Q: The target is a family 2 glycosyl transferase from Bacillaceae: MISILIPFQTDRGPRQKAFEWIKQFYAHNMKGTEICVGSCKTKPFSKAQAVNNAASNAKGEVFIILDADMICSPSILRQSVQLLDKYPWIIPYSTVKNISKSSTKQLMNASPAWPLPSNIQTKINYFGKALPVGGINVLPKKCFFNIGGFDERFVGWGGEDDAFACAVNTLCGRYKRLKTSVYHLWHPKSPVRHNPYYAKNTALAHRYCNSSNDKHAIKQIINERFHF

The starting minibinder is: MREIRLRLRIRAGGKEYEPEASFDSPENVIIFFAFLRQRIYPDMTPEERERYDRILEELRAAAGDEAAFRRAVRRAEEAL

Structure prediction before any mutation:
Amino acid sequence: MISILIPFQTDRGPRQKAFEWIKQFYAHNMKGTEICVGSCKTKPFSKAQAVNNAASNAKGEVFIILDADMICSPSILRQSVQLLDKYPWIIPYSTVKNISKSSTKQLMNASPAWPLPSNIQTKINYFGKALPVGGINVLPKKCFFNIGGFDERFVGWGGEDDAFACAVNTLCGRYKRLKTSVYHLWHPKSPVRHNPYYAKNTALAHRYCNSSNDKHAIKQIINERFHF
Amino acid sequence: MREIRLRLRIRAGGKEYEPEASFDSPENVIIFFAFLRQRIYPDMTPEERERYDRILEELRAAAGDEAAFRRAVRRAEEAL
């Protein structure tokens, strides 16, 4: 069984409408899966806290962690689940296509069907250094809990996905990245410099990634999260 | 070490949690209990918190001996 974990905090407005569309999209196109929505208590929003909240009651043996603005082919997601027989975890994309503001509005006014309409305007998101490791992750539930989930010390934008990937790669094994495309719904950009936790997040992410491939060091960072 | 399967029913104030997972080591079981603590502790009464923390301490104390650890897990499942 598969649990789709969607971190989300309602604004009781436009973000709620987009989130309901995303939830309906996967409910319709990924039948037989459990959709687990997670929230957080902090302001600004913490993806880490929200994913862990979604995971705490999830019943699936496989987790698909999906940002609330990401659209992936249902067949690629199901293929990624099957690939867990061979690889420790999957990042099911290498290209992110940013959907324009107008096409995002068009989608929100239509039935959430796959494939997407052929007239959707997209622009490839070019990453200057390294491909992102967040947005969509496919991994065993056992692996998620073995690393203690996401590190909830991350609050606001930045670092949580990199820290998670470093921990999973070190303790469970290296991901397999698929050479496929995913779609990113338009939203206004949030400047990372307006996150009061950005410097703290960056430092914490560096601790994880500087400890990559060192199981003892990664376990120490994980255990300090729990005061034990 | 053989698989350690957990099926818990935890009351935290007015909420009920039924986590189920399996692990290959005492350390991973302990990390799981600490993960759950982080999620449910705000909802717990002081008595529930004391009980949970005592259980977690017992699991940690037994981590070096498989038979003792499995007994500690059974006690945790009974106490929660």

A: Every structure and outcome here reflects how a prediction model sees the interface, and none is a laboratory measurement.

Q: With the starting design as the reference, how does the binder fare with Y17D, D24N and A34P?

A: Y17, on strand 2, grazes target N57, loop residue D24 forms a salt bridge with target K142, and A34, on helix 1, rests against target F226 and F228. The variant ranks far worse and cannot be placed reliably on the target. Proline probably disrupts the helix, though removing D24's charge may also matter.

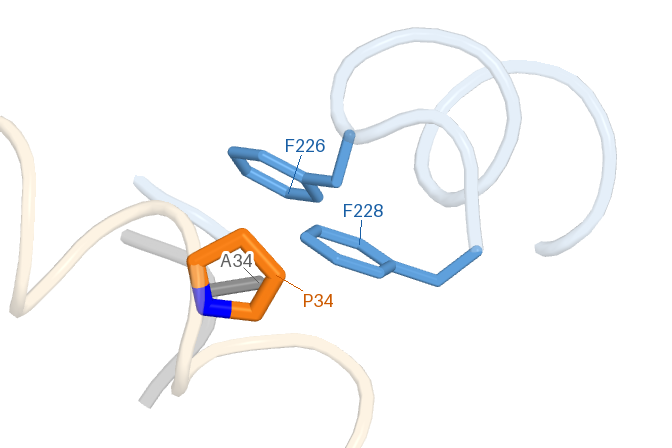
A34P is overlaid on the earlier design's pose near target F226 and F228, with the old side chain gray, the new one orange and target residues blue. Throughout, dashed lines are the polar contacts of just the one model drawn; only those that persist from model to model count as bonds in the text.

Q: What about A34Q and R39K, both on helix 1?

A: A34 touches target F226 and F228, while R39 lies against target N52, N53 and E152, forming a salt bridge with the last. Predicted affinity is higher, and this variant becomes the reference. Q34 still touches F226. K39 keeps arginine's contacts, reaches target S56 and hydrogen-bonds to N53, and binder F35 also meets S56. Lysine may fit this polar patch more neatly with the same charge, but neither edit is tested alone.

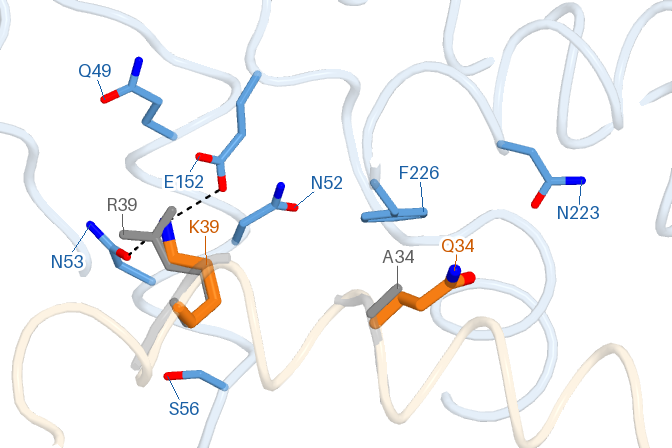
R39K and A34Q are shown with target N52, N53, S56, E152 and F226.

Q: How do E27L and K39E compare?

A: Both replace salt-bridging residues on helix 1: E27 pairs with target K219, and K39 with target E152. The edits are expected to hurt greatly, and no dependable binding geometry emerges. Leucine cannot form a salt bridge, and glutamate at 39 would probably repel E152.

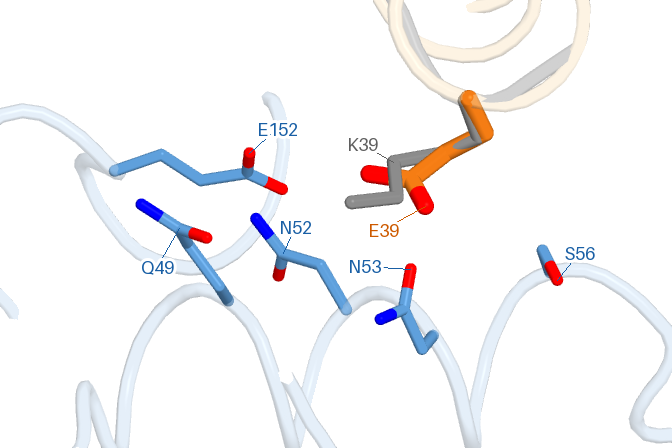
K39E is overlaid on the earlier design's pose beside target N52, N53, S56 and E152.

Q: And E27Y with F32L?

A: E27 pairs with target K219, and F32, further along helix 1, sits against target F145. This variant is far inferior by the score. Both new residues touch the same partners, but the salt bridge goes. Binder F23 also leaves F145, binder Q38 stops packing against target E152, and binder K39 loses its hydrogen bond to target N53. Losing a charge pair and an aromatic ring may loosen the wider interface.

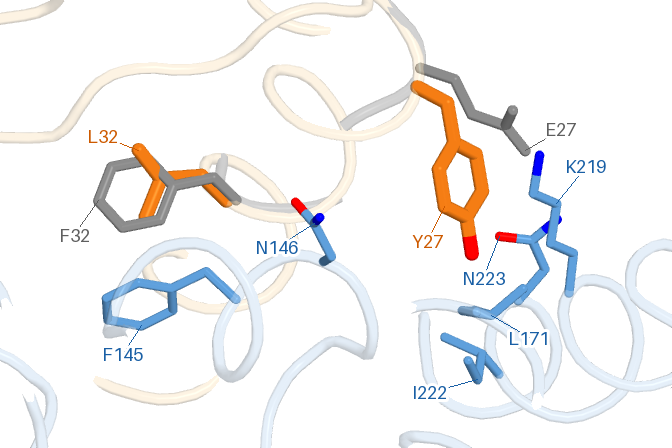
E27Y and F32L appear with target residues including F145, N146 and K219.

Q: What happens with Q38F and K39R?

A: Q38, on helix 1, hydrogen-bonds to target E152, which is also K39's salt-bridge partner. The pair is predicted to weaken binding sharply, leaving the binder's placement uncertain. Phenylalanine cannot make that hydrogen bond and probably suits a carboxylate poorly, although the return to arginine may contribute.

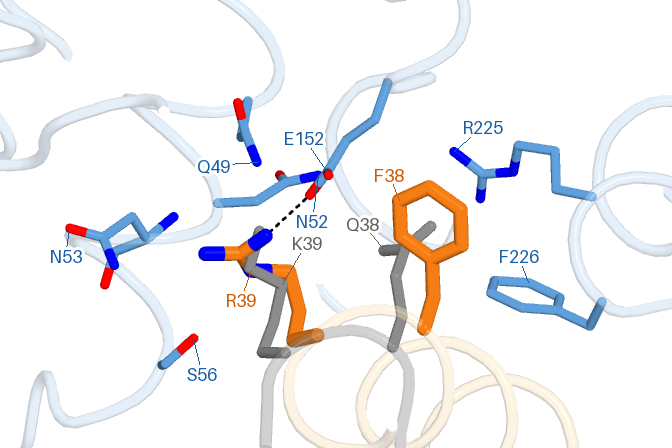
K39R and Q38F are drawn with target N53, E152, R225 and F226.

Q: What do F23Y and F32I do?

A: F23, on strand 3, and F32 both lean on target F145. The variant ranks far worse, with no trustworthy model of the complex. An added hydroxyl may be awkward in this aromatic cluster, and beta-branched isoleucine cannot reproduce a flat ring, but either explanation is tentative.

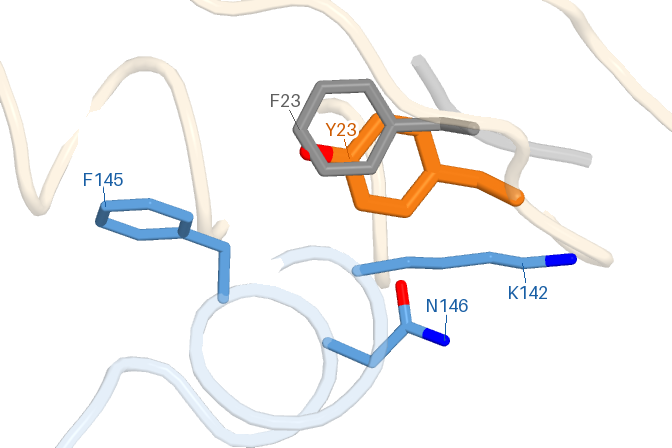
F23Y is shown near target K142, F145 and N146.

Q: How about S22F, N28L and K39R together?

A: S22, on strand 3, brushes target K142, and N28, on helix 1, hydrogen-bonds to target N146. K39 bonds to target N53 and E152. Predicted affinity is much lower. F22 makes only glancing contact, L28 touches N146 without a hydrogen bond, and R39 keeps both of lysine's bonds. Binder E3 gains a salt bridge to K142, but binder E18 loses its backbone hydrogen bond to target K59, and binder Q38 no longer nestles against E152. These scattered changes suggest a shifted fit.

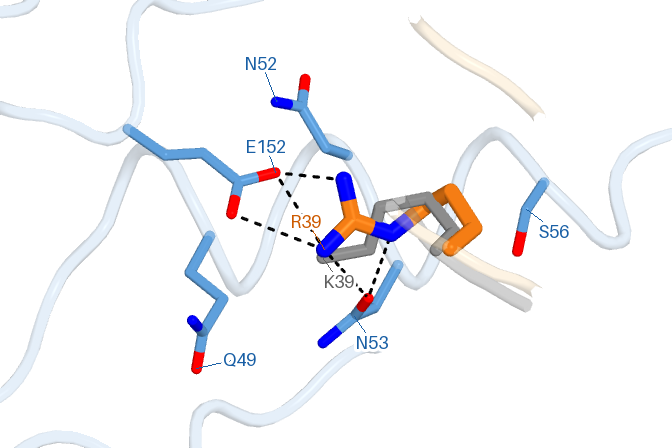
K39R is seen with target Q49, N52, N53, S56 and E152.

Q: What comes of E20R and F35L?

A: E20, on strand 3, makes a backbone hydrogen bond to target K141. F35, on helix 1, sits in a pocket formed by target N52, S56, F144, F145 and G148. These edits are expected to hurt badly, and the docking is unreliable. Leucine may underfill the pocket, while arginine could bring an unwelcome positive charge near K141.

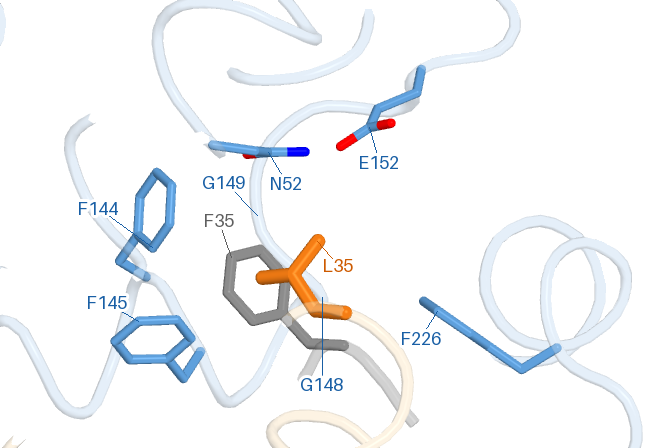
F35L is shown among target residues including N52, F144, F145 and G148.

Q: And E18N, E20D and K39F?

A: Loop residue E18 and strand residue E20 make backbone hydrogen bonds to target K59 and K141 respectively, and K39 bonds to target N53 and E152. By the score, the variant is far inferior. D20 keeps its bond, but N18 only skims the target, and F39 lies against target N52, N53 and S56 without either polar bond. Binder F23 and Q38 also lose packing. New contacts with target N57 and K142 apparently cannot compensate.

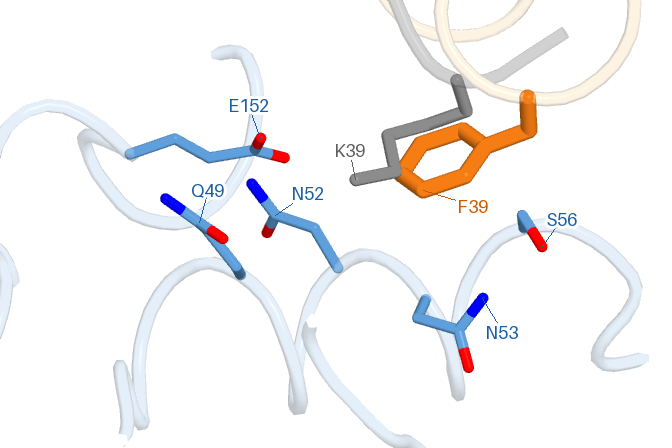
K39F appears beside target N52, N53, S56 and E152.

Q: Where does a variant with E18R, D24F and F35A land?

A: E18 bonds through the backbone to target K59, D24 pairs with target K142, and F35 fills the pocket. It ranks far worse, and no convincing complex is predicted. Alanine would leave the pocket largely empty, and the other edits remove negative charges near target lysines, so several causes are plausible.

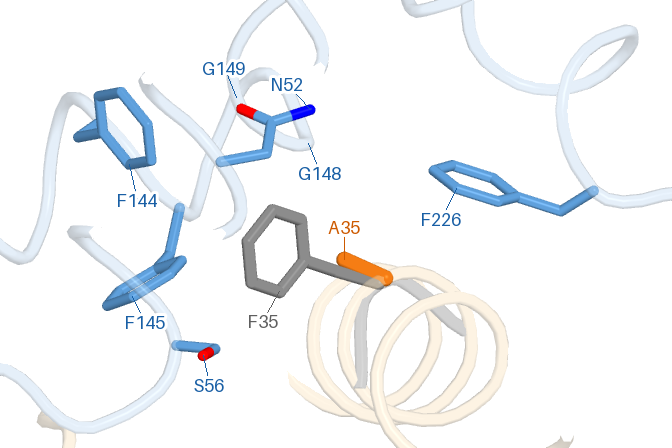
F35A is overlaid on the earlier design's pose among target N52, S56, F144, F145 and G148.

Q: What if F23Y is paired with N28G?

A: F23 contacts target F145, and N28 hydrogen-bonds to target N146. Binding is predicted to weaken greatly, and the new contacts are too uncertain to read. Glycine removes the amide and may destabilize helix 1. Both variants with F23Y fare poorly, but neither isolates it.

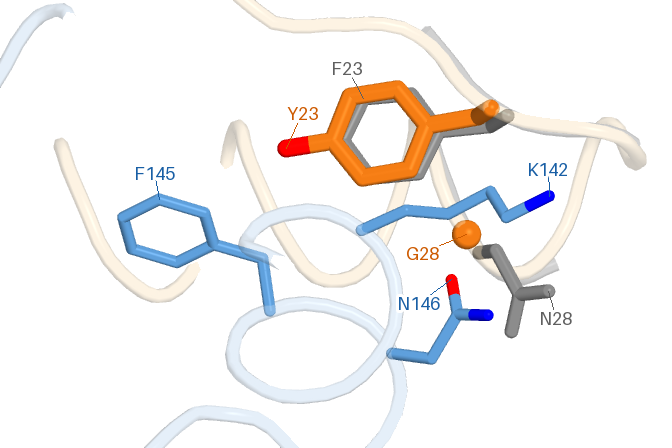
F23Y and N28G are drawn with target K142, F145 and N146.

Q: And N28G with E27D?

A: N28 bonds to target N146, and E27 both touches and pairs with target K219. Again, predicted affinity is far lower. D27 keeps the salt bridge but loses the packing, G28 hardly reaches N146, and binder K39 sits less snugly against target E152. The shorter residues cover less surface and favor helices less, which may explain why keeping the charge is insufficient.

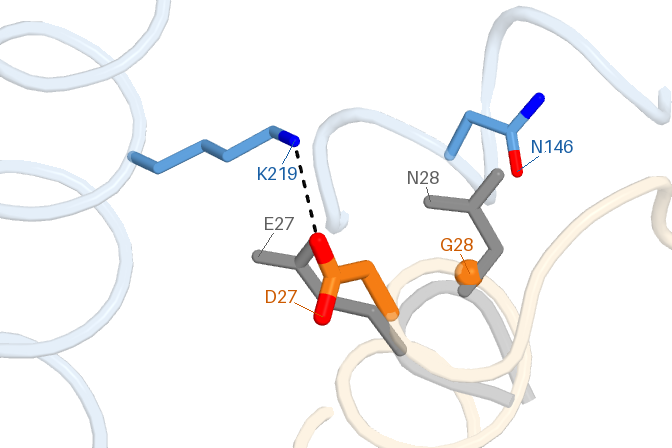
E27D and N28G are shown beside target N146 and K219.

Q: How does F35A fare alongside K39R?

A: F35 occupies the pocket by target F144 and F145, and K39 engages target N53 and E152. The combination is expected to hurt severely and yields no reliable placement. Since the starting design forms an interface with R39, losing the ring is the likelier cause.

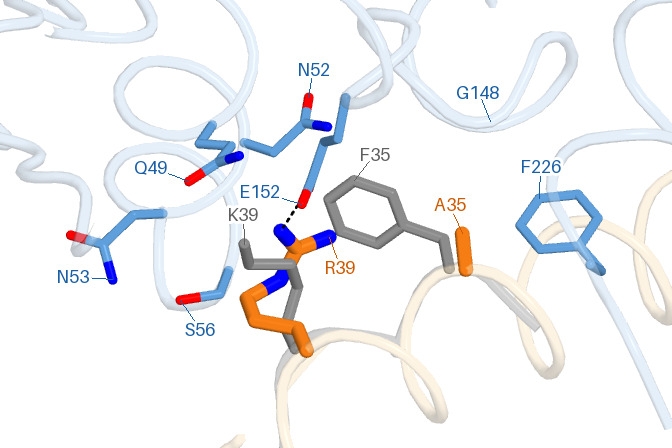
K39R and F35A appear with target N52, N53, S56, G148 and E152.

Q: What about F23Q and F35Y?

A: Both old rings touch target F145, with F35 also reaching the rest of its pocket. The variant ranks far worse, and its position on the target is unresolved. The pocket may lack room or a partner for tyrosine's hydroxyl, though losing the ring at 23 could also disturb packing.

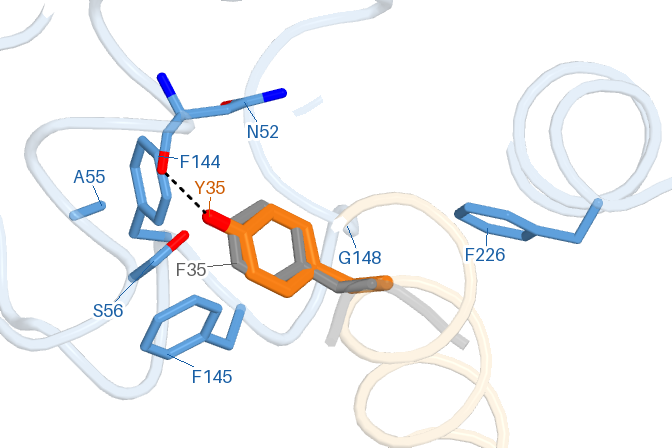
F35Y is drawn among target N52, A55, S56, F144, F145 and G148.

Q: What follows from N28F and Q34D?

A: N28 hydrogen-bonds to target N146, and Q34 rests on target F226. Predicted affinity is about the same, so the reference stays. F28 touches target N146 and K219, D34 still meets F226, and binder I31 reaches target I222. The hydrogen bonds to target N146 and N53 go, as does binder R37's contact with target F228. Added nonpolar packing may offset those losses.

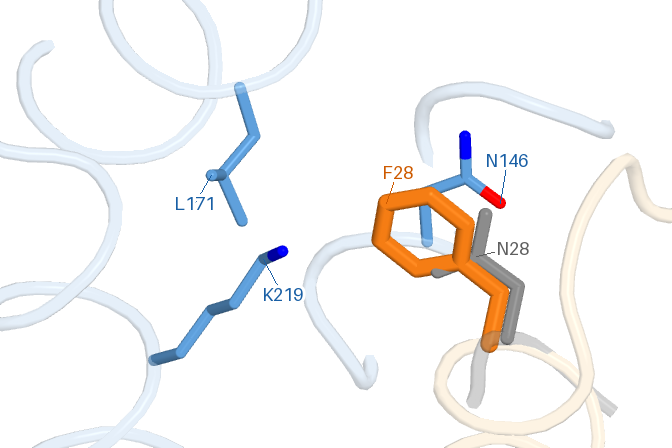
N28F is shown with target N146, L171 and K219.

Q: How do E16T and A21N compare?

A: E16, on strand 2, only grazes target N57, and A21, on strand 3, does the same with target K141. The variant ranks better and becomes the reference. T16 makes a backbone hydrogen bond to N57, and N21 lies against K141 and hydrogen-bonds to it. Binder Y17 settles against N57, while binder F23 leaves target F145. Threonine's preference for strands may position the backbone, and asparagine offers a polar group that alanine lacks, though their contributions cannot be separated.

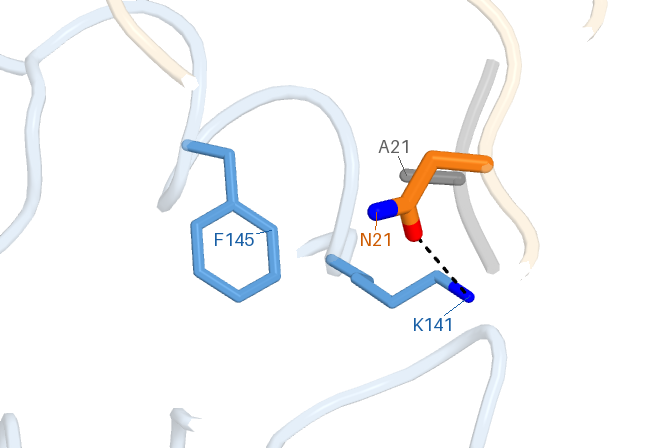
A21N is seen next to target K141 and F145.

Q: What about Y17W, F33L and A67E?

A: Y17 now lies against target S56 and N57. Neither F33, on helix 1, nor A67, on helix 3, touches the target consistently. The edits are predicted to strengthen binding, and all are carried into the reference. W17 keeps the same partners, L33 and E67 make no lasting contact, and binder K39 loses its packing against target E152 while keeping the salt bridge. The contacts do not explain the gain, which might come from the broader ring or from changes within the binder.

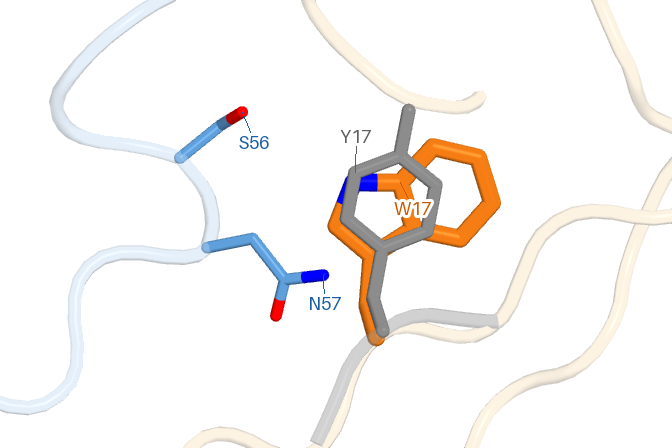
Y17W is shown beside target S56 and N57.

Q: And F32V with K39R?

A: F32 touches target F145, while K39 lies along target N52, N53 and S56 and pairs with target E152. This variant is far inferior by the score. V32 still meets F145, and R39 keeps its polar bonds but retains packing only with N52. Binder I31 and Q38 gain contact with target F226, but Q38 leaves E152, and binder N21 loses its hydrogen bond to target K141. A smaller residue at 32 and a larger one at 39 may reseat the helix unfavorably.

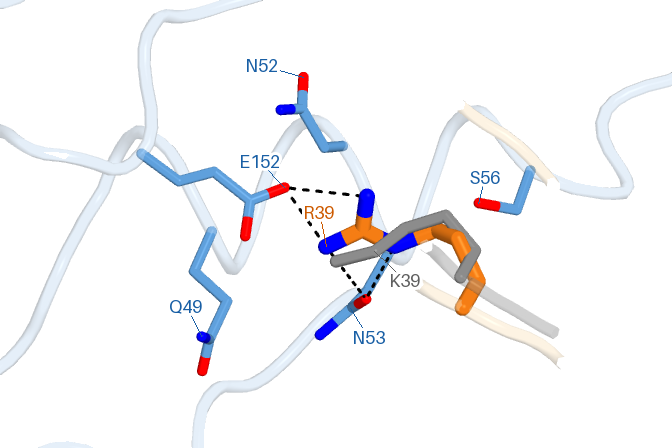
K39R is drawn among target Q49, N52, N53, S56 and E152.

Q: Which design ranks best overall?

A: The one carrying E16T, Y17W, A21N, F33L, A34Q, R39K and A67E. It ranks far better than the start, and its interface is predicted with confidence.

Its sequence is: MREIRLRLRIRAGGKTWEPENSFDSPENVIIFLQFLRQKIYPDMTPEERERYDRILEELRAAAGDEEAFRRAVRRAEEAL

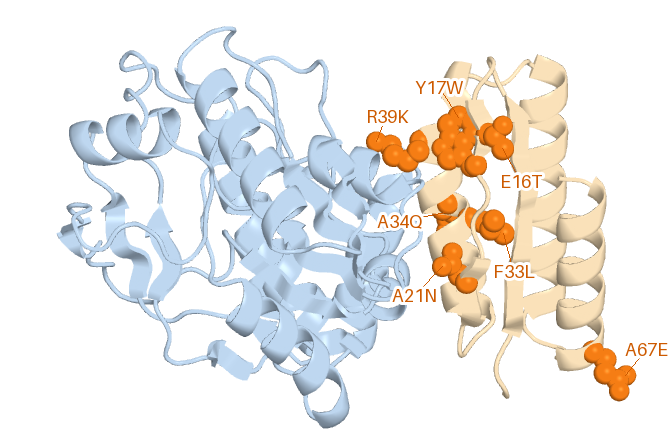
The final complex shows the target in pale blue and the binder in pale orange, with side chains that differ from the start as orange spheres.

Q: What does this target want from a binder?

A: The predictions favor an aromatic center on helix 1, with binder F35 in the pocket by target F144 and F145, and binder F32 against F145. Beside it they favor polar residues: binder Q38 hydrogen-bonding to target E152, and binder K39 bonding to both E152 and target N53.

Along the strands and loops, the favored design makes backbone hydrogen bonds from T16, E18 and E20 to target N57, K59 and K141 respectively. Its W17 covers target S56 and N57, its N21 bonds to K141, and its acidic D24 pairs with target K142. Binder positions 28 and 34, by target N146 and F226, allow some variation, and binder F23's contact appears dispensable.

The predictions argue against replacing F35, shrinking F32, removing the positive charge at 39 or the amide at 38, and putting proline or glycine in helix 1. They also lean toward lysine over arginine at 39. Because every variant combines edits, each of these preferences is an inference.